Mutating a minibinder against a Curtobacterium nucleotidyl transferase domain protein

The starting design is a helical minibinder of 70 residues that lays its first helix along the target, a polymerase nucleotidyl transferase domain-containing protein from Curtobacterium. All structures and outcomes here come from computation, not from experiment.

Target sequence: MALVSPGSLIRAARDDIAMSLEDLAVGVSISTEAVRQYEEDVVCPSPQVLALMLTAARLRSSIPLALHARSILALAERYRLTDVRVFGSAVHGRDTERSDIDLLVSLAPGATLFDLGGFAHEVEQLTGFPVDLLVEDHDLAHDPNFGHVVDDAVRL

Starting design: MSEMDLYQKYLYKKVKRYAKGKGKDLVKEIVKSYFKPLKKEISENGKYTNDKLEKMEDDLIKDVKEKLGV

The two are predicted to dock like this:
Amino acid sequence: MALVSPGSLIRAARDDIAMSLEDLAVGVSISTEAVRQYEEDVVCPSPQVLALMLTAARLRSSIPLALHARSILALAERYRLTDVRVFGSAVHGRDTERSDIDLLVSLAPGATLFDLGGFAHEVEQLTGFPVDLLVEDHDLAHDPNFGHVVDDAVRL
Amino acid sequence: MSEMDLYQKYLYKKVKRYAKGKGKDLVKEIVKSYFKPLKKEISENGKYTNDKLEKMEDDLIKDVKEKLGV
Repeated sequence: MALVSPGSLIRAARDDIAMSLEDLAVGVSISTEAVRQYEEDVVCPSPQVLALMLTAARLRSSIPLALHARSILALAERYRLTDVRVFGSAVHGRDTERSDIDLLVSLAPGATLFDLGGFAHEVEQLTGFPVDLLVEDHDLAHDPNFGHVVDDAVRL
Repeated sequence: MSEMDLYQKYLYKKVKRYAKGKGKDLVKEIVKSYFKPLKKEISENGKYTNDKLEKMEDDLIKDVKEKLGV
């Protein structure tokens, strides 16, 4: 299993907006060498420093979604959820640092509705973004426009 | 957080999505539809009494309506 490192997340965020290593360093008031060391995983940033750097790099929700995709799929299996798909702004490249991660799942045999709350929470903890979790069988019954979500959804 | 707390958090987001776009009288129906399978499963395994489950459902409907301003 490939693990997402703090450094890879920082680098992915600043590359996404074409921010130079020097611009990020200025933005968070640390040396370029320190930023380099964080990105290369030579030094592990504190949670506070990591949050500062990701905020400055304007980390958008689809980046940790993509980087953690395999871990999210493993969590889904643990919570008896299947057919994990992404929908919403991330599919169209319009997600921002303020966007939710929008996921669509199906329930496997033995799943309970408590599994939905647990899964959503763990994905929020893993990615740092709020999760909006829809259930294909259940949510379709409540929203005649749900079909647009299903049509737009892509496999994680 | 307890598993019920995490489920309530999940359900609030669900109702917020549907009630905001569809009218406020759906809040009760949405909550009941999501809670109905849970009530059946939990009642069968004896974890909560039926009276307790009904109160939890009523409290959840009230809380969601308050947060949505209905």

Early in helix 1, the binder's Glu3, Met4, Tyr7 and Tyr10 cover a hydrophobic patch formed by the target's Leu113, Phe114, Leu116 and Leu133. The binder's Lys9, Lys13, Lys14 and Arg17 form salt bridges with the target's acidic Glu124, Asp132 and Asp139. Helix 2 adds contacts around target Phe114 and His142. Each mutant is compared with the parent sequence, meaning the best design so far.

1. Q: What does Tyr7Arg do to the predicted strength of the complex? A: It weakens the modelled complex. Tyr7, in binder helix 1, rests against the target's Leu113 and Phe114, whereas the arginine mutant cannot be placed with confidence. A charged side chain probably suits these nonpolar neighbours poorly. The parent sequence stays.

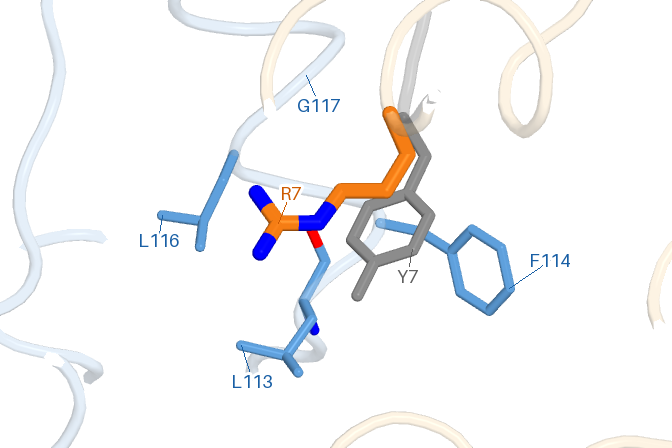
Binder mutation Tyr7Arg, with the old side chain in gray, the new one in orange, and target Leu113, Phe114, Leu116 and Gly117 in blue. These views use one predicted model apiece and draw its polar contacts as dashes; the discussion ignores those that don't recur across predictions.

2. Q: Would swapping the parent sequence for the Glu3Trp mutant improve the design? A: No, a large setback is predicted. Glu3, near the start of binder helix 1, lies against target Phe114. An aromatic partner for that ring is chemically plausible, but the mutant yields no reliable binding arrangement. Tryptophan's bulk may be the trouble, and Glu3 is retained.

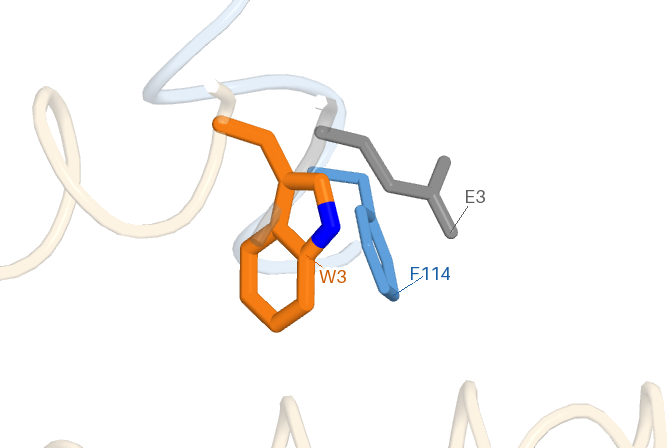
Binder mutation Glu3Trp beside target Phe114.

3. Q: Would the Tyr48Val mutant be expected to bind more weakly than the parent sequence, or more strongly? A: Much more strongly, by prediction. Tyr48 sits in a binder loop without lasting contact with the target, while valine reaches target Phe114 and the binder shifts position. Binder Tyr10 gains contact with target Gly117, and binder Lys13 with target Asp100 and Asp132. The binder's Pro37 and Leu38 leave the hydrophobic patch, and its Lys14 loses a hydrogen bond to the backbone of target Leu133. The benefit may come from this reseating as much as from valine's own contact. Tyr48Val is carried forward.

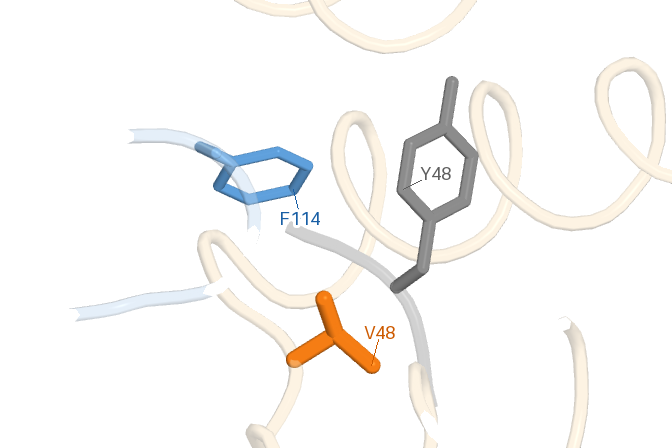
Tyr48Val near target Phe114, with the old binder laid onto the new pose.

4. Q: Following Lys14Val, how does predicted binding compare with that of the parent sequence? A: It is computed to be far worse. Lys14, in binder helix 1, lies along target Leu134 and forms a salt bridge with target Asp139. Valine, short and uncharged, only grazes Asp139, and the binder's neighbouring Lys13 and Arg17 lose contacts too. Both reach and positive charge seem useful here, so lysine stays.

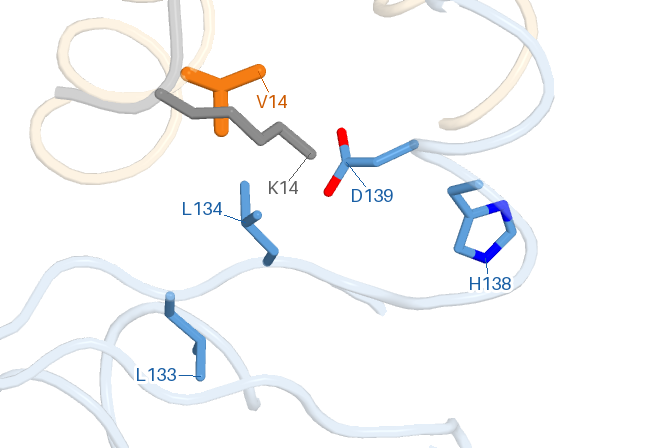
Lys14Val with target Leu133, Leu134, His138 and Asp139.

5. Q: Is the Lys13Arg mutant modelled as a weaker or stronger partner for the target? A: Stronger, the prediction suggests. In binder helix 1, Lys13 pairs with target Asp100 and touches target Val131 and Asp132. Arginine bridges both aspartates and donates a hydrogen bond to the Val131 backbone, while binder Asp58 gains one with target His138. Arginine's broad charged tip can serve several partners at once, though these bonds may not be the cause of the gain. Lys13Arg joins the parent sequence.

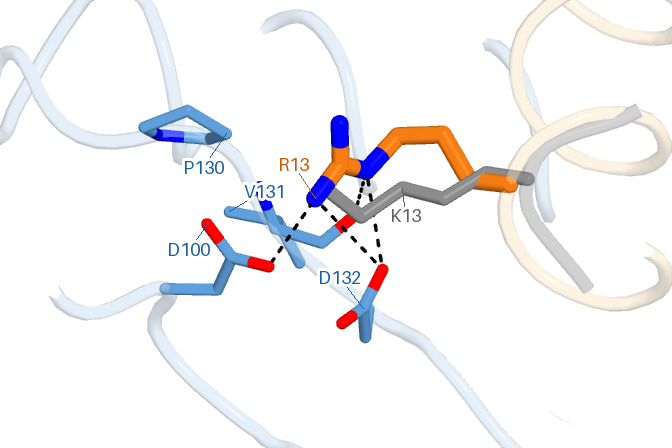
Lys13Arg among target Asp100, Pro130, Val131 and Asp132.

6. Q: What does Glu3Arg do to the computed strength of the complex? A: Nothing notable is predicted. Arginine keeps the glutamate's contact with target Phe114 and adds a salt bridge to target Asp115. Meanwhile, binder Asn50 moves from target Thr112 to Leu113, which binder Tyr7 releases. A new salt bridge need not bring a net gain, perhaps because water competes for the charges. The mutation is not kept.

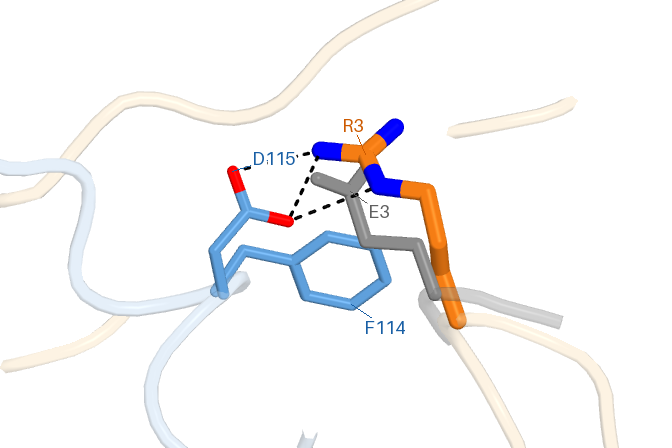
Glu3Arg next to target Phe114 and Asp115.

7. Q: Would replacing the parent sequence with the Lys14Leu mutant be an improvement? A: No, it is a predicted setback. Leucine still touches target Asp139 but cannot form lysine's salt bridge, and the contact with target Leu134 disappears. Binder Tyr18 also loses its hydrogen bond to Asp139. As with valine, a nonpolar side chain seems a poor match for this acidic spot, and Lys14 remains.

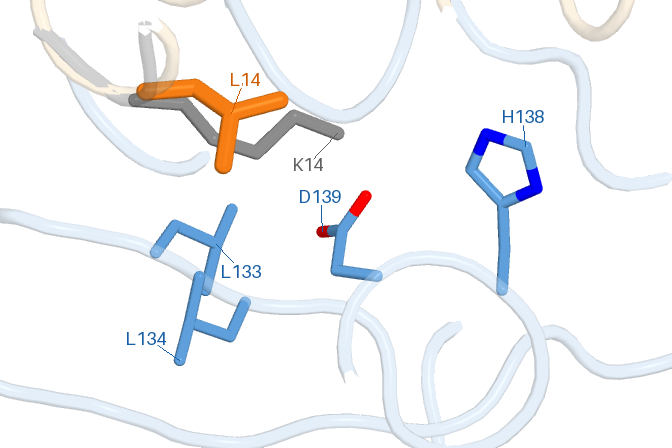
Lys14Leu with target Leu133, Leu134, His138 and Asp139.

8. Q: Would the Asp58Glu mutant be predicted to bind more weakly or more strongly than the parent sequence? A: Probably neither, as the two are computed to be roughly equal. Asp58, in binder helix 3, forms hydrogen bonds with the target's His138 and His142. The longer glutamate finds no consistent partner, which suggests that those bonds contribute little. The parent sequence is unchanged.

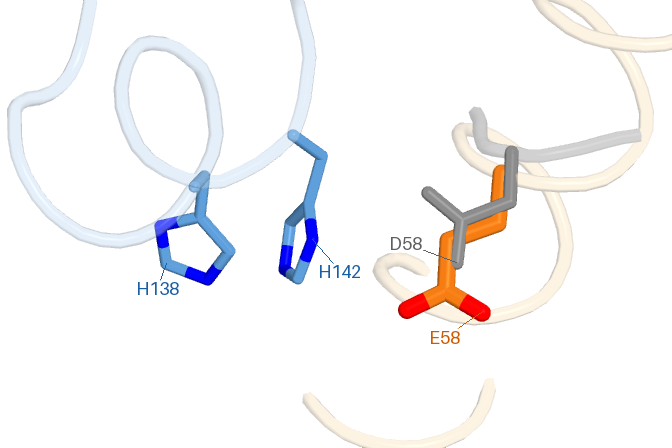
Asp58Glu alongside target His138 and His142.

9. Q: After Tyr10Gln, how does the binder compare with the parent sequence? A: It is predicted to bind far worse. Tyr10, midway along binder helix 1, nestles against the target's Leu116, Gly117 and Leu133. With glutamine, no trustworthy model of the complex emerges. A smaller, polar side chain presumably cannot cover this surface as the ring does. Tyrosine stays.

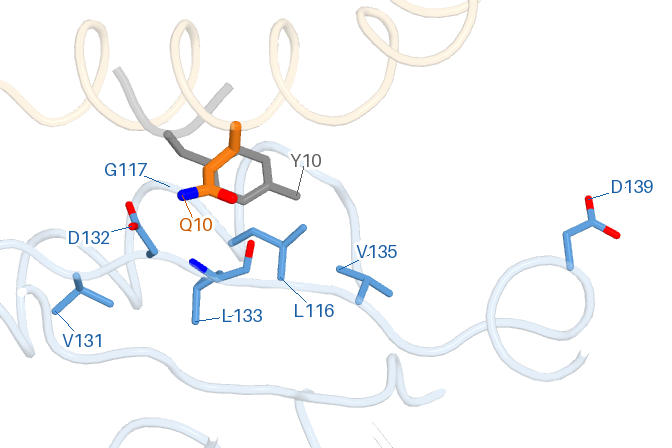
Tyr10Gln amid target residues including Leu116, Gly117 and Leu133.

10. Q: Is the Arg17Glu mutant expected to be a weaker or stronger partner? A: Much weaker, according to the prediction. Arg17, late in binder helix 1, forms salt bridges with target Asp102 and Asp132 and leans on target Phe87 and Phe146. The mutant's position on the target is uncertain. Glutamate would bring a negative charge toward the aspartates, probably turning attraction into repulsion. Arg17 is retained.

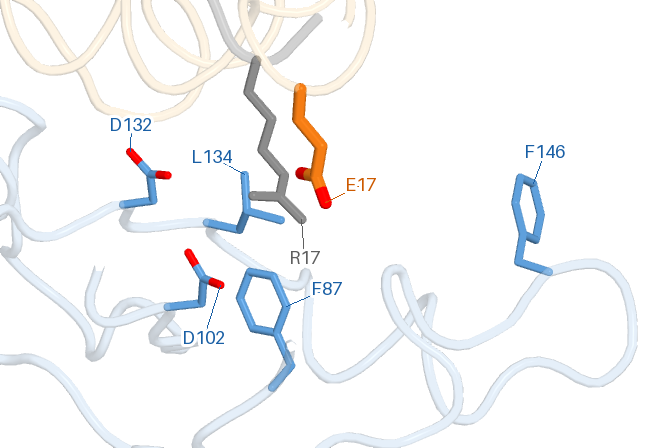
Arg17Glu with target Phe87, Asp102, Asp132, Leu134 and Phe146.

11. Q: What does Tyr10Trp do to the modelled strength of the complex? A: It is predicted to weaken it greatly. Tryptophan keeps tyrosine's contacts with target Leu116, Gly117 and Leu133, and even adds a hydrogen bond to the Leu133 backbone. Elsewhere, only the bond from binder Asp58 to target His138 is lost. These contacts do not explain so large a drop, though the bigger ring may fit less comfortably. Tyr10 remains.

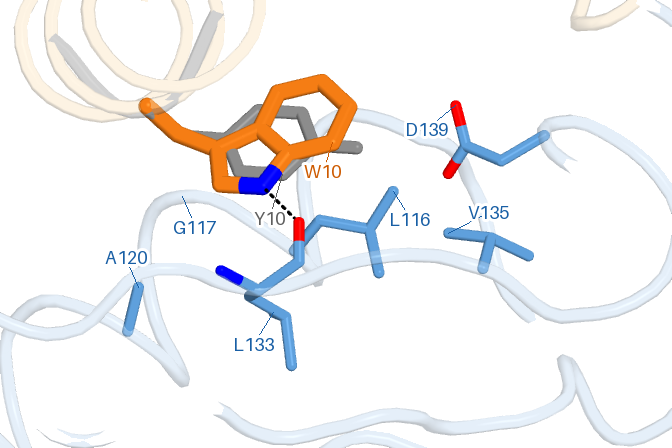
Tyr10Trp against target residues including Leu116, Gly117, Ala120 and Leu133.

12. Q: Would trading the parent sequence for the Glu3Lys mutant improve the design? A: No, the prediction is a sideways move. Like arginine, lysine stays against target Phe114 and pairs with target Asp115. Binder Glu54 picks up target Leu113, while binder Val48 lets go of Phe114. The sign of the charge at binder position 3 appears to matter little, and glutamate stays.

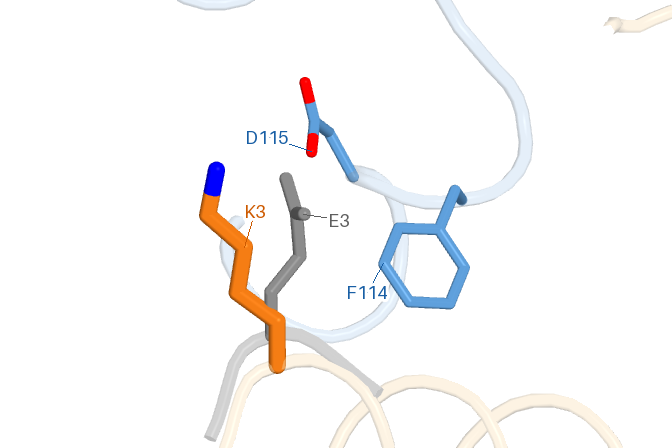
Glu3Lys next to target Phe114 and Asp115.

13. Q: Would Glu3Trp, now made alongside Tyr48Val+Lys13Arg, give weaker or stronger predicted binding? A: Far weaker, as modelled. Where glutamate touches only target Phe114, tryptophan also spreads over target Tyr79, Gly117, Gly118 and His121 and bonds to the Phe114 backbone. The binder shifts and gains contacts through its Met1, Leu6 and Tyr10. However, its Lys9 parts from target Glu124, and its Arg13 from target Asp100 and the Val131 backbone. Making room for the ring may leave helix 1 less well seated overall. The mutation is dropped.

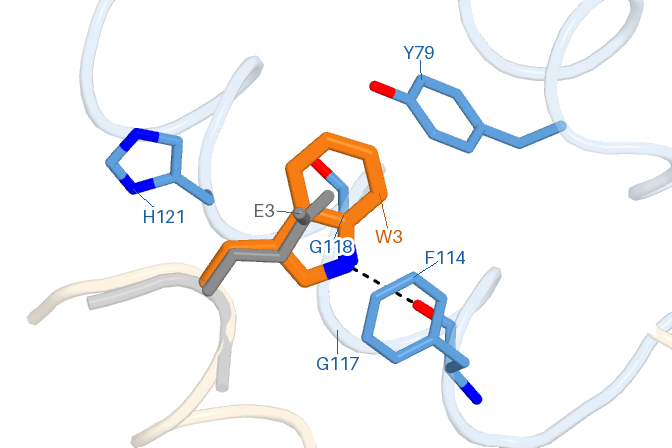
Glu3Trp with target Tyr79, Phe114, Gly117, Gly118 and His121, the old binder laid onto the new pose.

14. Q: Following Tyr7Ile, how does the binder compare with the parent sequence? A: It is predicted to bind better. Isoleucine meets target Leu113 and Phe114, as tyrosine does. The binder's Tyr10 and Glu57 now reach Leu113, and its Tyr18 settles against target Asp139. Its Met4 and Val48 leave Phe114, and Tyr10 leaves target Gly117. Taken with the arginine result, this suggests that a compact hydrophobic side chain suits the site. Tyr7Ile is carried forward.

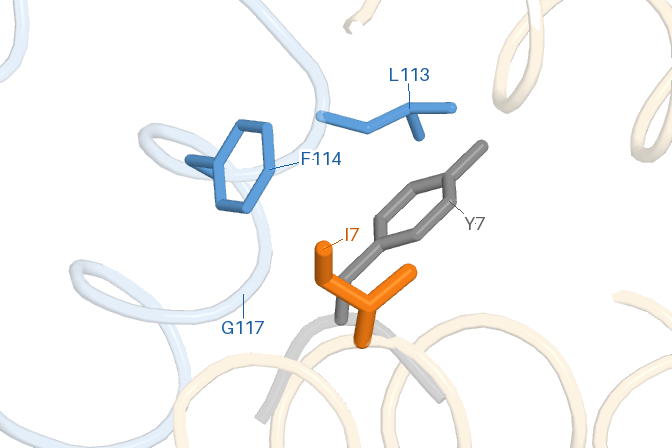
Tyr7Ile beside target Leu113, Phe114 and Gly117.

15. Q: Is the Glu57Tyr mutant computed to be a weaker or stronger partner? A: Much weaker, the modelling indicates. Glu57, in binder helix 3, touches target Leu113 and His138 and lies near the like charge of target Asp139. Tyrosine removes that potential repulsion but keeps only the His138 contact, with binder Glu54 taking over at Leu113. The contacts leave the size of the loss unexplained. Glu57 stays.

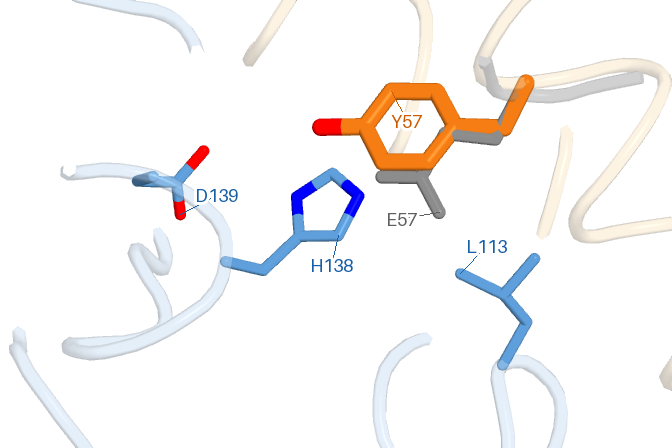
Glu57Tyr near target Leu113, His138 and Asp139.

16. Q: What does Arg13Ala do to the predicted strength of the complex? A: Very little, as computed. Alanine gives up the salt bridges to target Asp100 and Asp132 and the bond to the target's Val131 backbone, merely brushing Val131 and Asp132. Binder Leu53 gains a contact with target Leu113, which might compensate. Although arginine outperforms lysine here, its polar bonds appear dispensable. The parent sequence keeps Arg13.

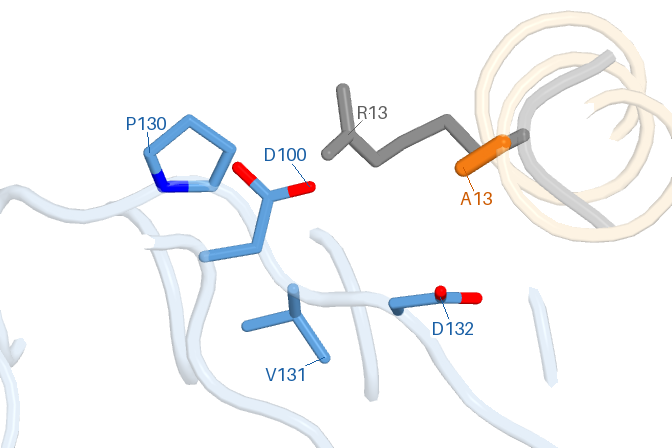
Arg13Ala among target Asp100, Pro130, Val131 and Asp132.

The best design overall is Tyr7Ile+Lys13Arg+Tyr48Val. Its interface is modelled with confidence, and it is predicted to bind far better than the starting design.

Final design: MSEMDLIQKYLYRKVKRYAKGKGKDLVKEIVKSYFKPLKKEISENGKVTNDKLEKMEDDLIKDVKEKLGV

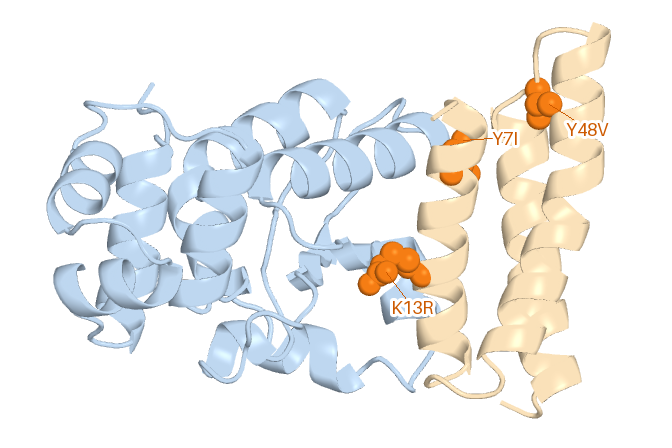
The whole final complex, with the target in pale blue, the binder in pale orange and the side chains that differ from the start as orange spheres.

The predictions favor a binder helix that is hydrophobic where it crosses the target's Leu113, Phe114, Leu116 and Leu133, and positively charged where it meets the target's aspartates. On the hydrophobic side, binder position 7 does best with isoleucine and poorly with arginine, while position 10 favors tyrosine over both glutamine and tryptophan. On the acidic side, the predictions favor long basic side chains: binder Lys14 for target Asp139, and binder Arg17 for target Asp102 and Asp132. Beyond that helix, they prefer glutamate to tyrosine at binder position 57, and valine to tyrosine at 48. That valine may act indirectly, since it has no steady contact in the final interface.

Binder position 3 tolerates either charge, 13 does about as well with alanine as with arginine, and 58 accepts either acidic residue. The predictions argue against tryptophan at binder position 3 or 10, nonpolar replacements at 14 and a negative charge at 17.